Target, a flavodoxin-like fold domain from Streptomyces: MATLLHIDSSLFPGEASSSRSVTAAFRKSWEEQHPEGTVIYRDLAAAPVPHITADAWSAGYAAPSERTPEQSAAFAARVKLIEELEQANAVLIGAPMYNFSIPSTLKAWLDSVLLLGRTAGETPSAKGNA
Starting binder, a 94-residue minibinder: MSSSSVPFIFLGKLSGPSESFEEALEAARSQASDIRRRLREEHGLDVGIGVFALRSGSSFLAAYAMFNEVDPIELAEKAVEVMKDYDDFLDSES

Computed backbone of the complex, before any changes:
């Protein structure tokens, strides 16, 4: 069964946003091609992901048994987002440009879901390489 | 680039397992070259495609960020038609 993770990040609602119009067209075509498919939708403007914190960041590199309660709570929020990405067969991201870059809300989502050793490759060796 | 429009990024699952990000990027570049050719030949859409790979569990997702001043709605629709050959149908596991 196909699963699409559809993420919008435009600050502007509906038809005032060209990125939302384009992702809607892509999603409609995708759903036509995958009639039994599931879509997980996130609107990062309406429901932003919190900016990553030191607890959430550090928890990703600590053994589960070594996490403080604050680290564990912060990391659980990241895990929910990572699991959405992991179950998706495809990801559709609306990425309008603000100040020559992606929206800050999209960057916050990326900071939460990119984790070395799980979603973003191997953690570099600390021995002799730093 | 202020004149470029990249209103969306599509990440599709790569066919078969890859052993590294380097192998995933090579496969994604080959796939992107094929998608670009087909969009041009089948639909008259001449786009550039930027590629990166993202790990998703035991698999990799290839990201296709499409560029050029084509109609972005038409591009979105036709890209899905072409990319269908490279997504979950080809990666379907019994």
């Amino acid at each position: 069964m196909a699963t699409l993770l559809h993420i919008d990040s435009s600050l502007f609602p509906g038809e005032a946003s060209s990125s939302r119009s384009v992702t809607a067209a892509f999603r409609k075509s995708w759903e036509e091609q995958h009639p039994e498919g599931t879509v997980i939708y996130r609107d990062l403007a309406a429901a932003p992901v919190p900016h990553i914190t030191a607890d959430a960041w550090s928890a990703g590199y600590a053994a589960p048994s070594e996490r403080t309660p604050e680290q564990s709570a912060a990391f659980a929020a990241r895990v929910k987002l990572i699991e959405e990405l992991e179950q998706a067969n495809a990801v559709l991201i609306g990425a309008p440009m603000y100040n020559f870059s992606i929206p800050s809300t999209l960057k916050a989502w990326l900071d939460s879901v990119l984790l070395l050793g799980r979603t973003a490759g191997e953690t570099p060796s600390a021995k002799g390489n730093a | 680039m202020s004149s470029s429009s990249v209103p969306f990024i599509f990440l599709g699952k790569l066919s078969g397992p890859s052993e590294s990000f380097e192998e995933a990027l090579e496969a994604a570049r080959s796939q992107a070259s094929d998608i670009r050719r087909r969009l041009r030949e089948e639909h008259g859409l001449d786009v550039g495609i930027g590629v990166f790979a993202l790990r998703s569990g035991s698999s990799f997702l290839a990201a296709y960020a499409m560029f050029n001043e084509v109609d972005p709605i038409e591009l979105a629709e036709k890209a899905v038609e072409v990319m269908k050959d490279y997504d979950d149908f080809l990666d379907s596991e019994s």

The site on the target combines a greasy patch with a polar rim. Val22, Ala25, Phe26 and Trp30 line a helix, Ala90 to Gly94 form a strand edge beside it, and loops around Asn89, Ala95 to Met97 and Gly117 to Thr123 frame the two. All structures and outcomes here are computed predictions, and no experiment has tested them. Each step applied its substitutions to the incumbent, the best design so far.

### Step 1: G12Q

Gly12 of the binder, on its first strand, became Gln. The variant outperformed the starting design in silico, so Gln12 was carried forward. The starting design had no reliable modelled pose, so what Gly12 did at the interface is unknown. In the new model, Gln12 lightly touched target Asn89 and Ala90. Glycine has no side chain, so the gain may reflect the polar reach of Gln beside Asn89.

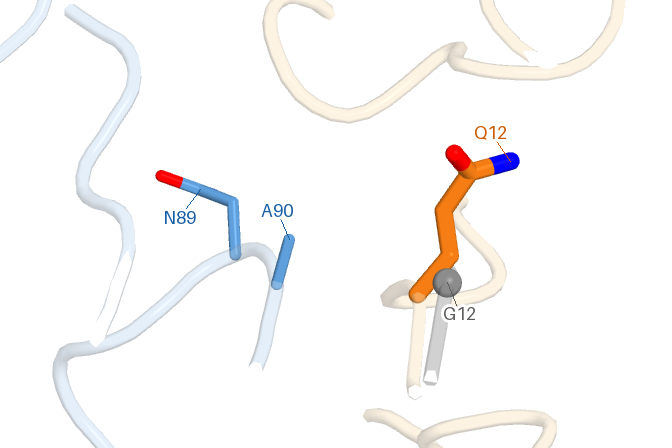
Close-up of G12Q, with the old residue in gray, the new side chain in orange, and target Asn89 and Ala90 in blue. Dashes in these pictures mark polar contacts in a single prediction; only those that persist from model to model count as bonds in the text.

### Step 2: F8I/G57A

Two binder residues changed: Phe8 on the first strand to Ile, and Gly57 in a loop to Ala. The pair was inferior to the incumbent by the score, and neither substitution was kept. In the incumbent, Phe8 lay against target Val22, Phe26 and Leu92, while Gly57 only grazed Glu86. The variant's pose was too uncertain to show new contacts. Ile is greasy but not aromatic, which may suit the spot beside Phe26 less well, though the two changes cannot be separated.

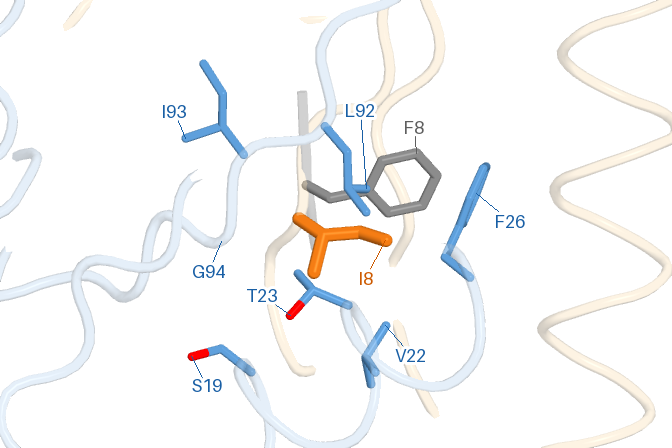
Close-up of F8I, with target Ser19, Val22, Thr23, Phe26, Leu92, Ile93 and Gly94 drawn.

### Step 3: V6T/F10M/V80F

Binder Val6, in a loop, became Thr; Phe10, on the first strand, became Met; and Val80, on the second helix, became Phe. Predicted binding was weaker than the incumbent's, which stayed in place. Before the change, Val6 brushed Ala95, Phe10 covered Phe26 and the strand from Ala90 to Leu92, and Val80 sat against Phe26, Ser29 and Trp30. No dependable pose came back for the variant. All three sites touched the target, so any of them could have carried the loss.

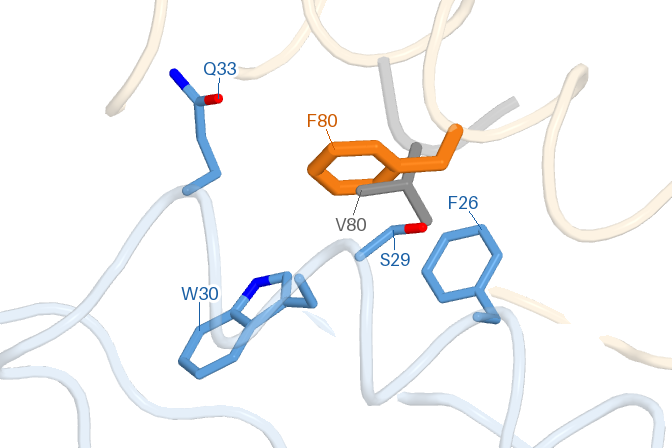
Close-up of V80F, with target Phe26, Ser29, Trp30 and Gln33 drawn.

### Step 4: Q12V/F21M/E77H

Here Gln12 became Val, Phe21 on the binder's first helix became Met, and Glu77 on its second helix became His. The variant underperformed the incumbent in silico and was dropped. All three original side chains made only light contact: Gln12 with Asn89 and Ala90, Phe21 with Glu122, and Glu77 with Ala25 and Ser29. The new contacts could not be modelled with confidence. Val gives up the polar group of Gln near Asn89, a possible cost, but the other two changes may matter as much.

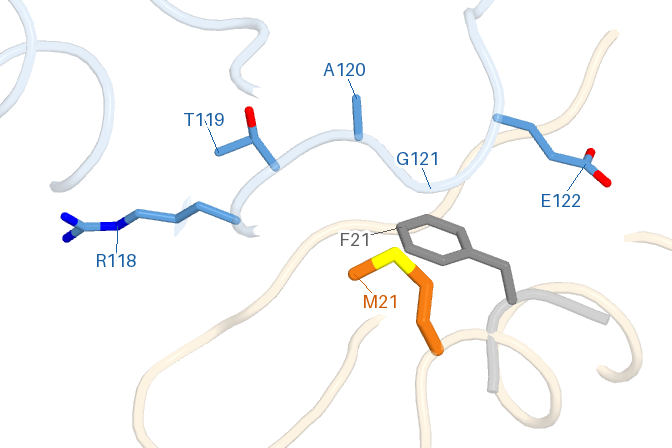
Close-up of F21M, with target Arg118, Thr119, Ala120, Gly121 and Glu122 drawn.

### Step 5: R55E

A single substitution turned Arg55, on the binder's second strand, into Glu. By the score, it was inferior to the incumbent, and Arg55 remained. Arg55 had rested against target Arg118 and Thr119, and its backbone had hydrogen-bonded with the backbone of Thr119. With Glu, the modelled pose lost its reliability. The swap reverses the side chain's charge, yet the contacts do not explain the loss, since one neighbor, Arg118, is itself positive.

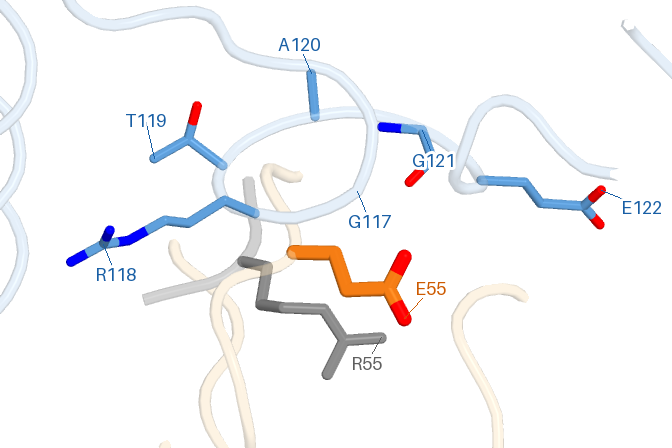
Close-up of R55E laid onto the earlier design's pose, with target Gly117, Arg118, Thr119, Ala120, Gly121 and Glu122 drawn.

### Step 6: L11E/E77Q/E93L

Leu11 on the binder's first strand became Glu, Glu77 on the second helix became Gln, and Glu93 in the loop near the end of the chain became Leu. Predicted binding was weaker than before, and the incumbent stood. Leu11 had paired backbone to backbone with target Val91 and lain against Val91 and Ile93; Glu77 had skimmed Ala25 and Ser29; Glu93 had no steady contact. The variant's own contacts were unresolved. A charged Glu facing Val91 and Ile93 is a likely liability, though not an isolated one.

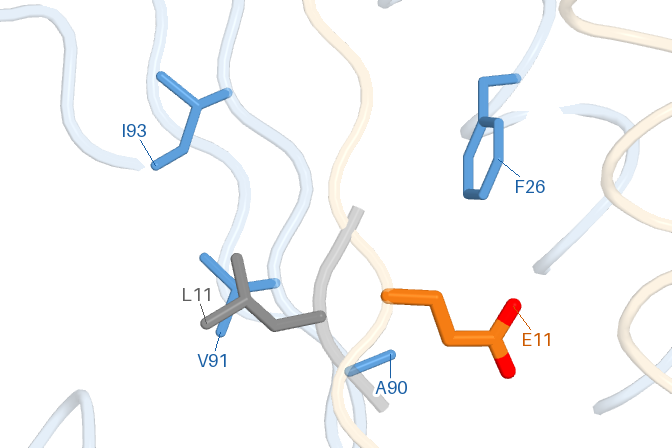
Close-up of L11E, with target Phe26, Ala90, Val91 and Ile93 drawn.

### Step 7: F8E/L61P/V80I

Phe8 became Glu, Leu61 on the binder's third strand became Pro, and Val80 on the second helix became Ile. This variant was far inferior to the incumbent by the score, and none of it was retained. Phe8 had contacted Val22, Phe26 and Leu92; Leu61 had leaned on Leu85; Val80 had met Phe26, Ser29 and Trp30. The resulting pose could not be trusted. Placing a charge among greasy target residues probably hurt, but Pro is also a poor fit for most strands, so the blame stays shared.

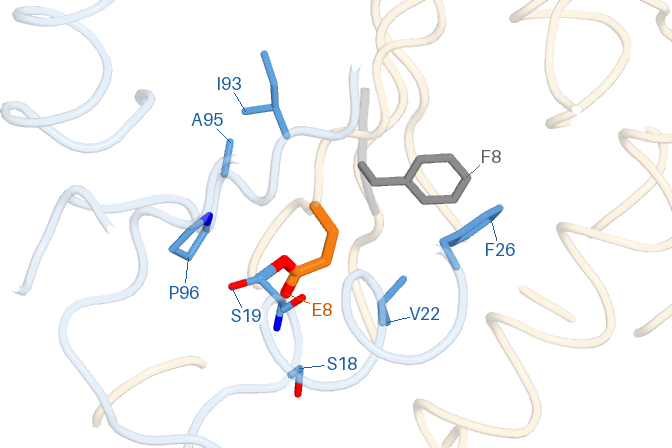
Close-up of F8E, with target Ser18, Ser19, Val22, Phe26, Ile93, Ala95 and Pro96 drawn.

### Step 8: F8Q/L11F

Two residues on the binder's first strand changed together, Phe8 to Gln and Leu11 to Phe. The incumbent held its place, as the pair underperformed it in silico. Phe8 had been set against Val22, Phe26 and Leu92, and Leu11 against Val91 and Ile93, with a backbone pairing to Val91. What replaced those contacts is unclear from the model. Gln is polar where the surroundings are greasy, which may account for part of the loss.

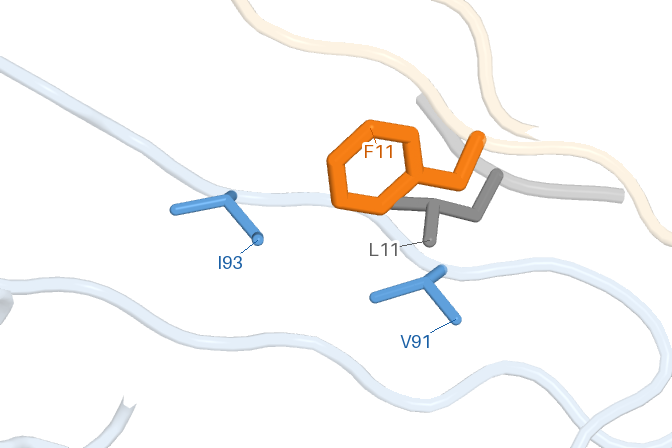
Close-up of L11F, with target Val91 and Ile93 drawn.

### Step 9: F8V/V80F

Phe8 became Val, and Val80 became Phe. Predicted binding again came out weaker than the incumbent's, and both original residues stayed. Phe8 had covered Val22, Phe26 and Leu92 from the first strand, and Val80 had covered Phe26, Ser29 and Trp30 from the second helix. The variant yielded no pose firm enough to interpret. The exchange kept both sites greasy but altered side-chain size at each, so a mismatch of size is a plausible cause.

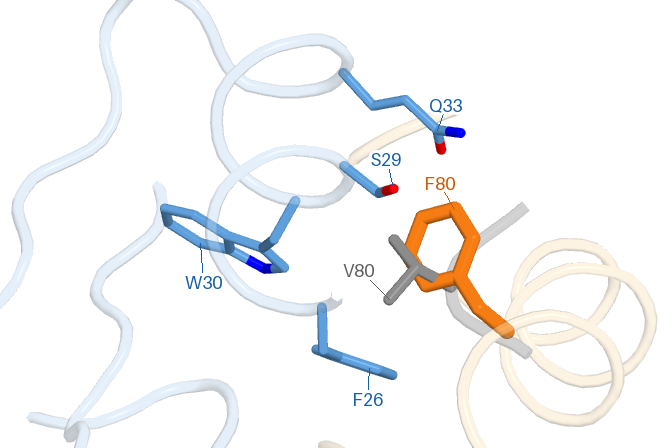
Close-up of V80F, with target Phe26, Ser29, Trp30 and Gln33 drawn.

### Step 10: L11M/S58D

Leu11 on the binder's first strand became Met, and Ser58 in a loop became Asp. The variant was far superior to the incumbent by the score, and both substitutions were carried forward. Met11 kept the backbone pairing with target Val91 and the contact with its side chain, but no longer the one with Ile93. Position 58 had no steady contact before or after. Elsewhere, binder Pro7 gained a backbone pairing with Ala95, and Leu90 came to rest on His34. Met is greasy and flexible, which may suit this strand edge, but the gain cannot be assigned to either change.

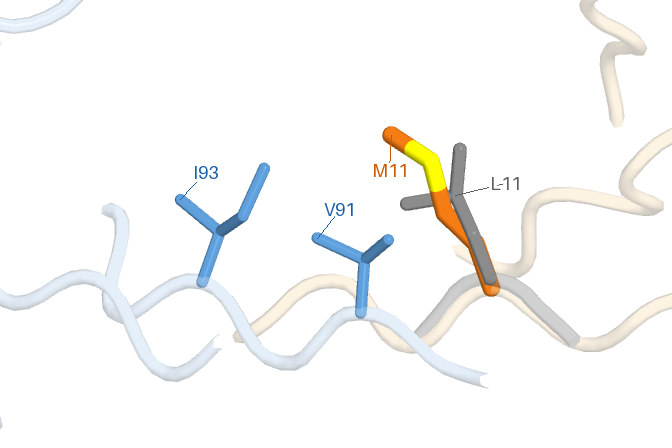
Close-up of L11M, with target Val91 and Ile93 drawn.

### Step 11: R55F/G57I/F89Y

Arg55 on the second strand became Phe, Gly57 in a loop became Ile, and Phe89 in a loop near the end of the binder became Tyr. In silico, the trio underperformed the incumbent by a large margin and was rejected. Arg55 had contacted Arg118 and Thr119 and paired with the latter's backbone, Gly57 had grazed Glu86, and Phe89 had lain against Ala2 and Asn89. No credible pose remained to compare. Phe removes the positive charge at position 55, one possible cost among several.

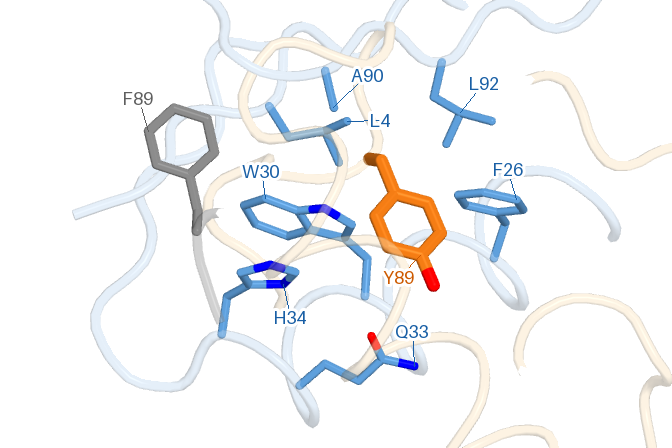
Close-up of F89Y laid onto the earlier design's pose, with target Leu4, Phe26, Trp30, Gln33, His34, Ala90 and Leu92 drawn.

### Step 12: S30R

Ser30, on the binder's first helix, became Arg. Its predicted binding was on a par with the incumbent's, so Ser30 stayed. Neither residue made steady contact with the target. That fits the flat result: a large, charged side chain outside the interface has little to act on directly.

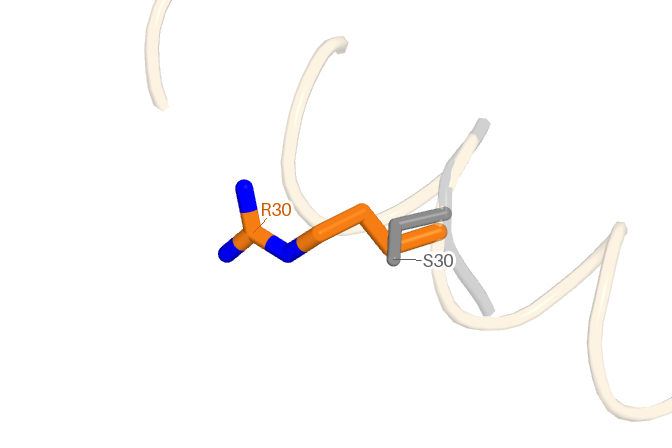
Close-up of S30R, with no target residue close enough to be drawn.

### Step 13: F60Y/L61M/M83L

Phe60 and Leu61, both on the binder's third strand, became Tyr and Met, and Met83 on the second helix became Leu. The variant outperformed the incumbent in silico, and all three substitutions were carried forward. Position 60 had no steady contact in either design. Residue 61 moved from Leu85 to light touches along Ala88 to Val91. Leu83 newly rested on Phe26, a greasy match that may have helped. Against that, binder Leu54 lost its contact with Leu114, and Ile73 lost Ala25. The three changes were not tested apart.

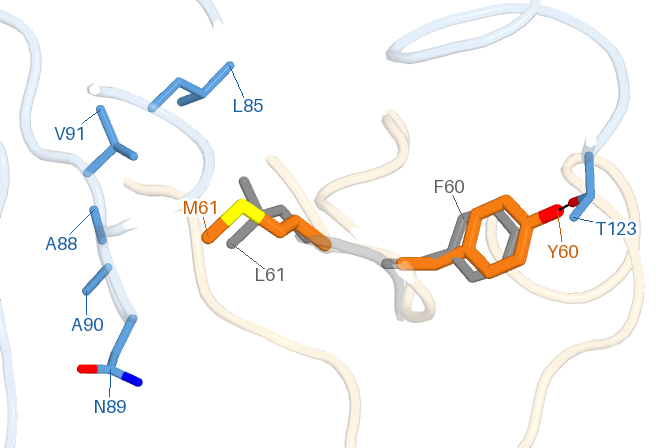
Close-up of F60Y and L61M, with target Leu85, Ala88, Asn89, Ala90, Val91 and Thr123 drawn.

### Step 14: P7Y/K13P

Pro7, in the loop before the first strand, became Tyr, and Lys13, on that strand, became Pro. The pair was inferior to the incumbent by the score and was not kept. Tyr7 preserved the backbone pairing with target Ala95 and added contacts with Ala95 and Met97. Pro13 touched only Asn89, where Lys13 had also reached Ala88. Phe8 gained Leu92, and the backbone of Glu77 gained a hydrogen bond to Ser29. On balance the contacts grew, so they do not explain the loss.

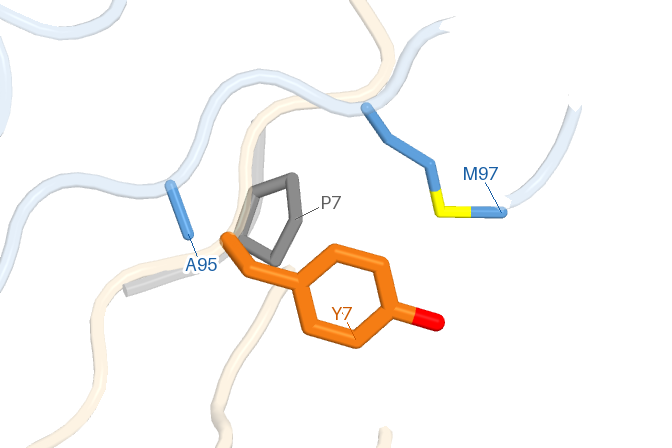
Close-up of P7Y, with target Ala95 and Met97 drawn.

### Step 15: F8Y/I73V

Phe8 became Tyr, and Ile73 on the binder's second helix became Val. Predicted binding was much weaker than the incumbent's, which was retained. Tyr8 still lay against Val22 and Phe26, as Phe8 had. Val73 kept Val22 but lost Ser21. The model also gained hydrogen bonds, from the backbone of Glu77 to Ser29 and between Asp87 and His34. Tyr adds a polar hydroxyl in a greasy setting, a possible penalty, but the contacts alone do not account for so large a drop.

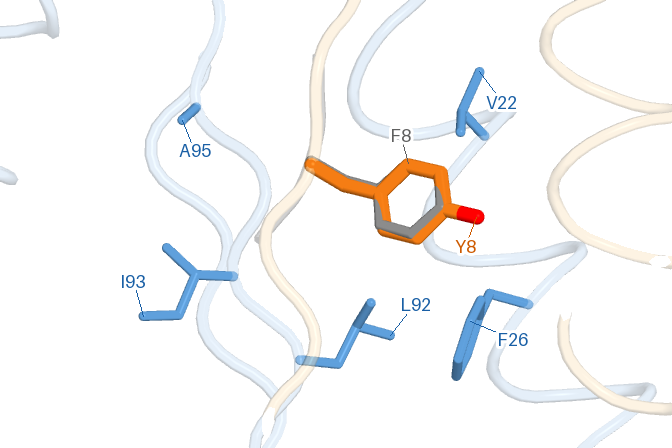
Close-up of F8Y, with target Val22, Phe26, Leu92, Ile93 and Ala95 drawn.

### Step 16: F8Y/R55K/L90E

Phe8 became Tyr, Arg55 became Lys, and Leu90, in a loop near the end of the binder, became Glu. The variant was far inferior to the incumbent by the score and was set aside. Tyr8 kept Val22 and Phe26 and added Leu92; Lys55 kept both the backbone pairing and the side-chain contact with Thr119; position 90 had no steady contact either way. Gln12 gained Ala90, Ile73 gained Ala25, and the backbone of Glu77 bonded to Ser29, while Phe21 lost Glu122 and Ala76 lost Val22. These mixed shifts leave the size of the loss unexplained.

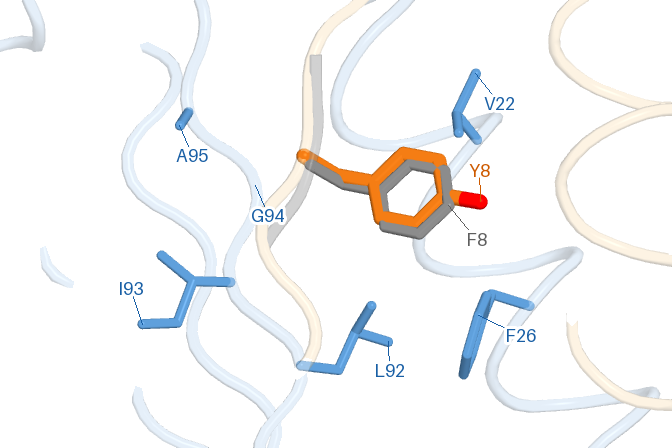
Close-up of F8Y, with target Val22, Phe26, Leu92, Ile93, Gly94 and Ala95 drawn.

### The final design

The best design overall was the one from step 13, carrying G12Q, L11M, S58D, F60Y, L61M and M83L. It was far superior to the starting design by the score, and its modelled interface was confident.

Final binder: MSSSSVPFIFMQKLSGPSESFEEALEAARSQASDIRRRLREEHGLDVGIGVFALRSGDSYMAAYAMFNEVDPIELAEKAVEVLKDYDDFLDSES

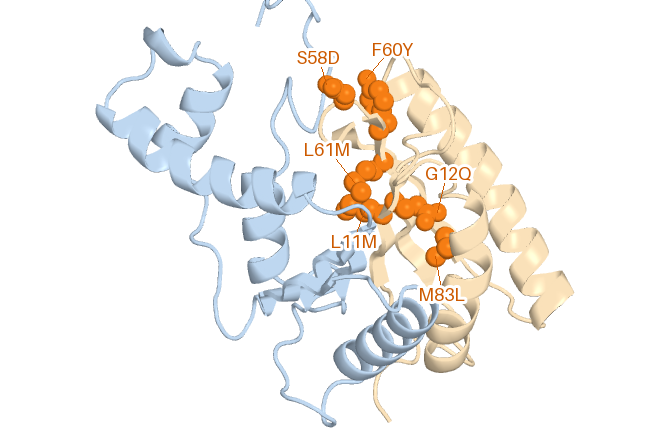
The whole final complex, with the target in pale blue, the binder in pale orange, and the side chains that differ from the start as orange spheres.

### What this target wants from a binder

The predictions favored a first strand that pairs with the target's exposed strand edge. In the final model, binder Ile9 and Met11 paired backbone to backbone with Ile93 and Val91, and Pro7 did so with Ala95. The side chains there were greasy. Phe8 sat on Val22 and Phe26, and Ile, Val, Gln, Glu and Tyr all fared worse in its place, though always alongside other changes. Phe10 covered Phe26 and the strand. At position 11, Met appeared in a much better design, while Glu and Phe appeared in worse ones.

The second helix called for compact, greasy side chains against the target's helix. Pro72, Ile73, Ala76, Val80 and Leu83 met Val22, Phe26 and their neighbors, with Val80 reaching Trp30. Variants with Ile or Phe at position 80 lost ground, never in isolation.

At the rim, Gln12 was favored over Gly when tested alone. Arg55, paired with Thr119, was best left as it was: Glu alone was worse, and Lys and Phe were worse in company. Away from the interface, S30R made no difference.

The predictions therefore advise keeping charge and added polarity out of the greasy center, being wary of resizing side chains that already fit, and not counting on extra contacts alone, since some variants that gained them still scored worse.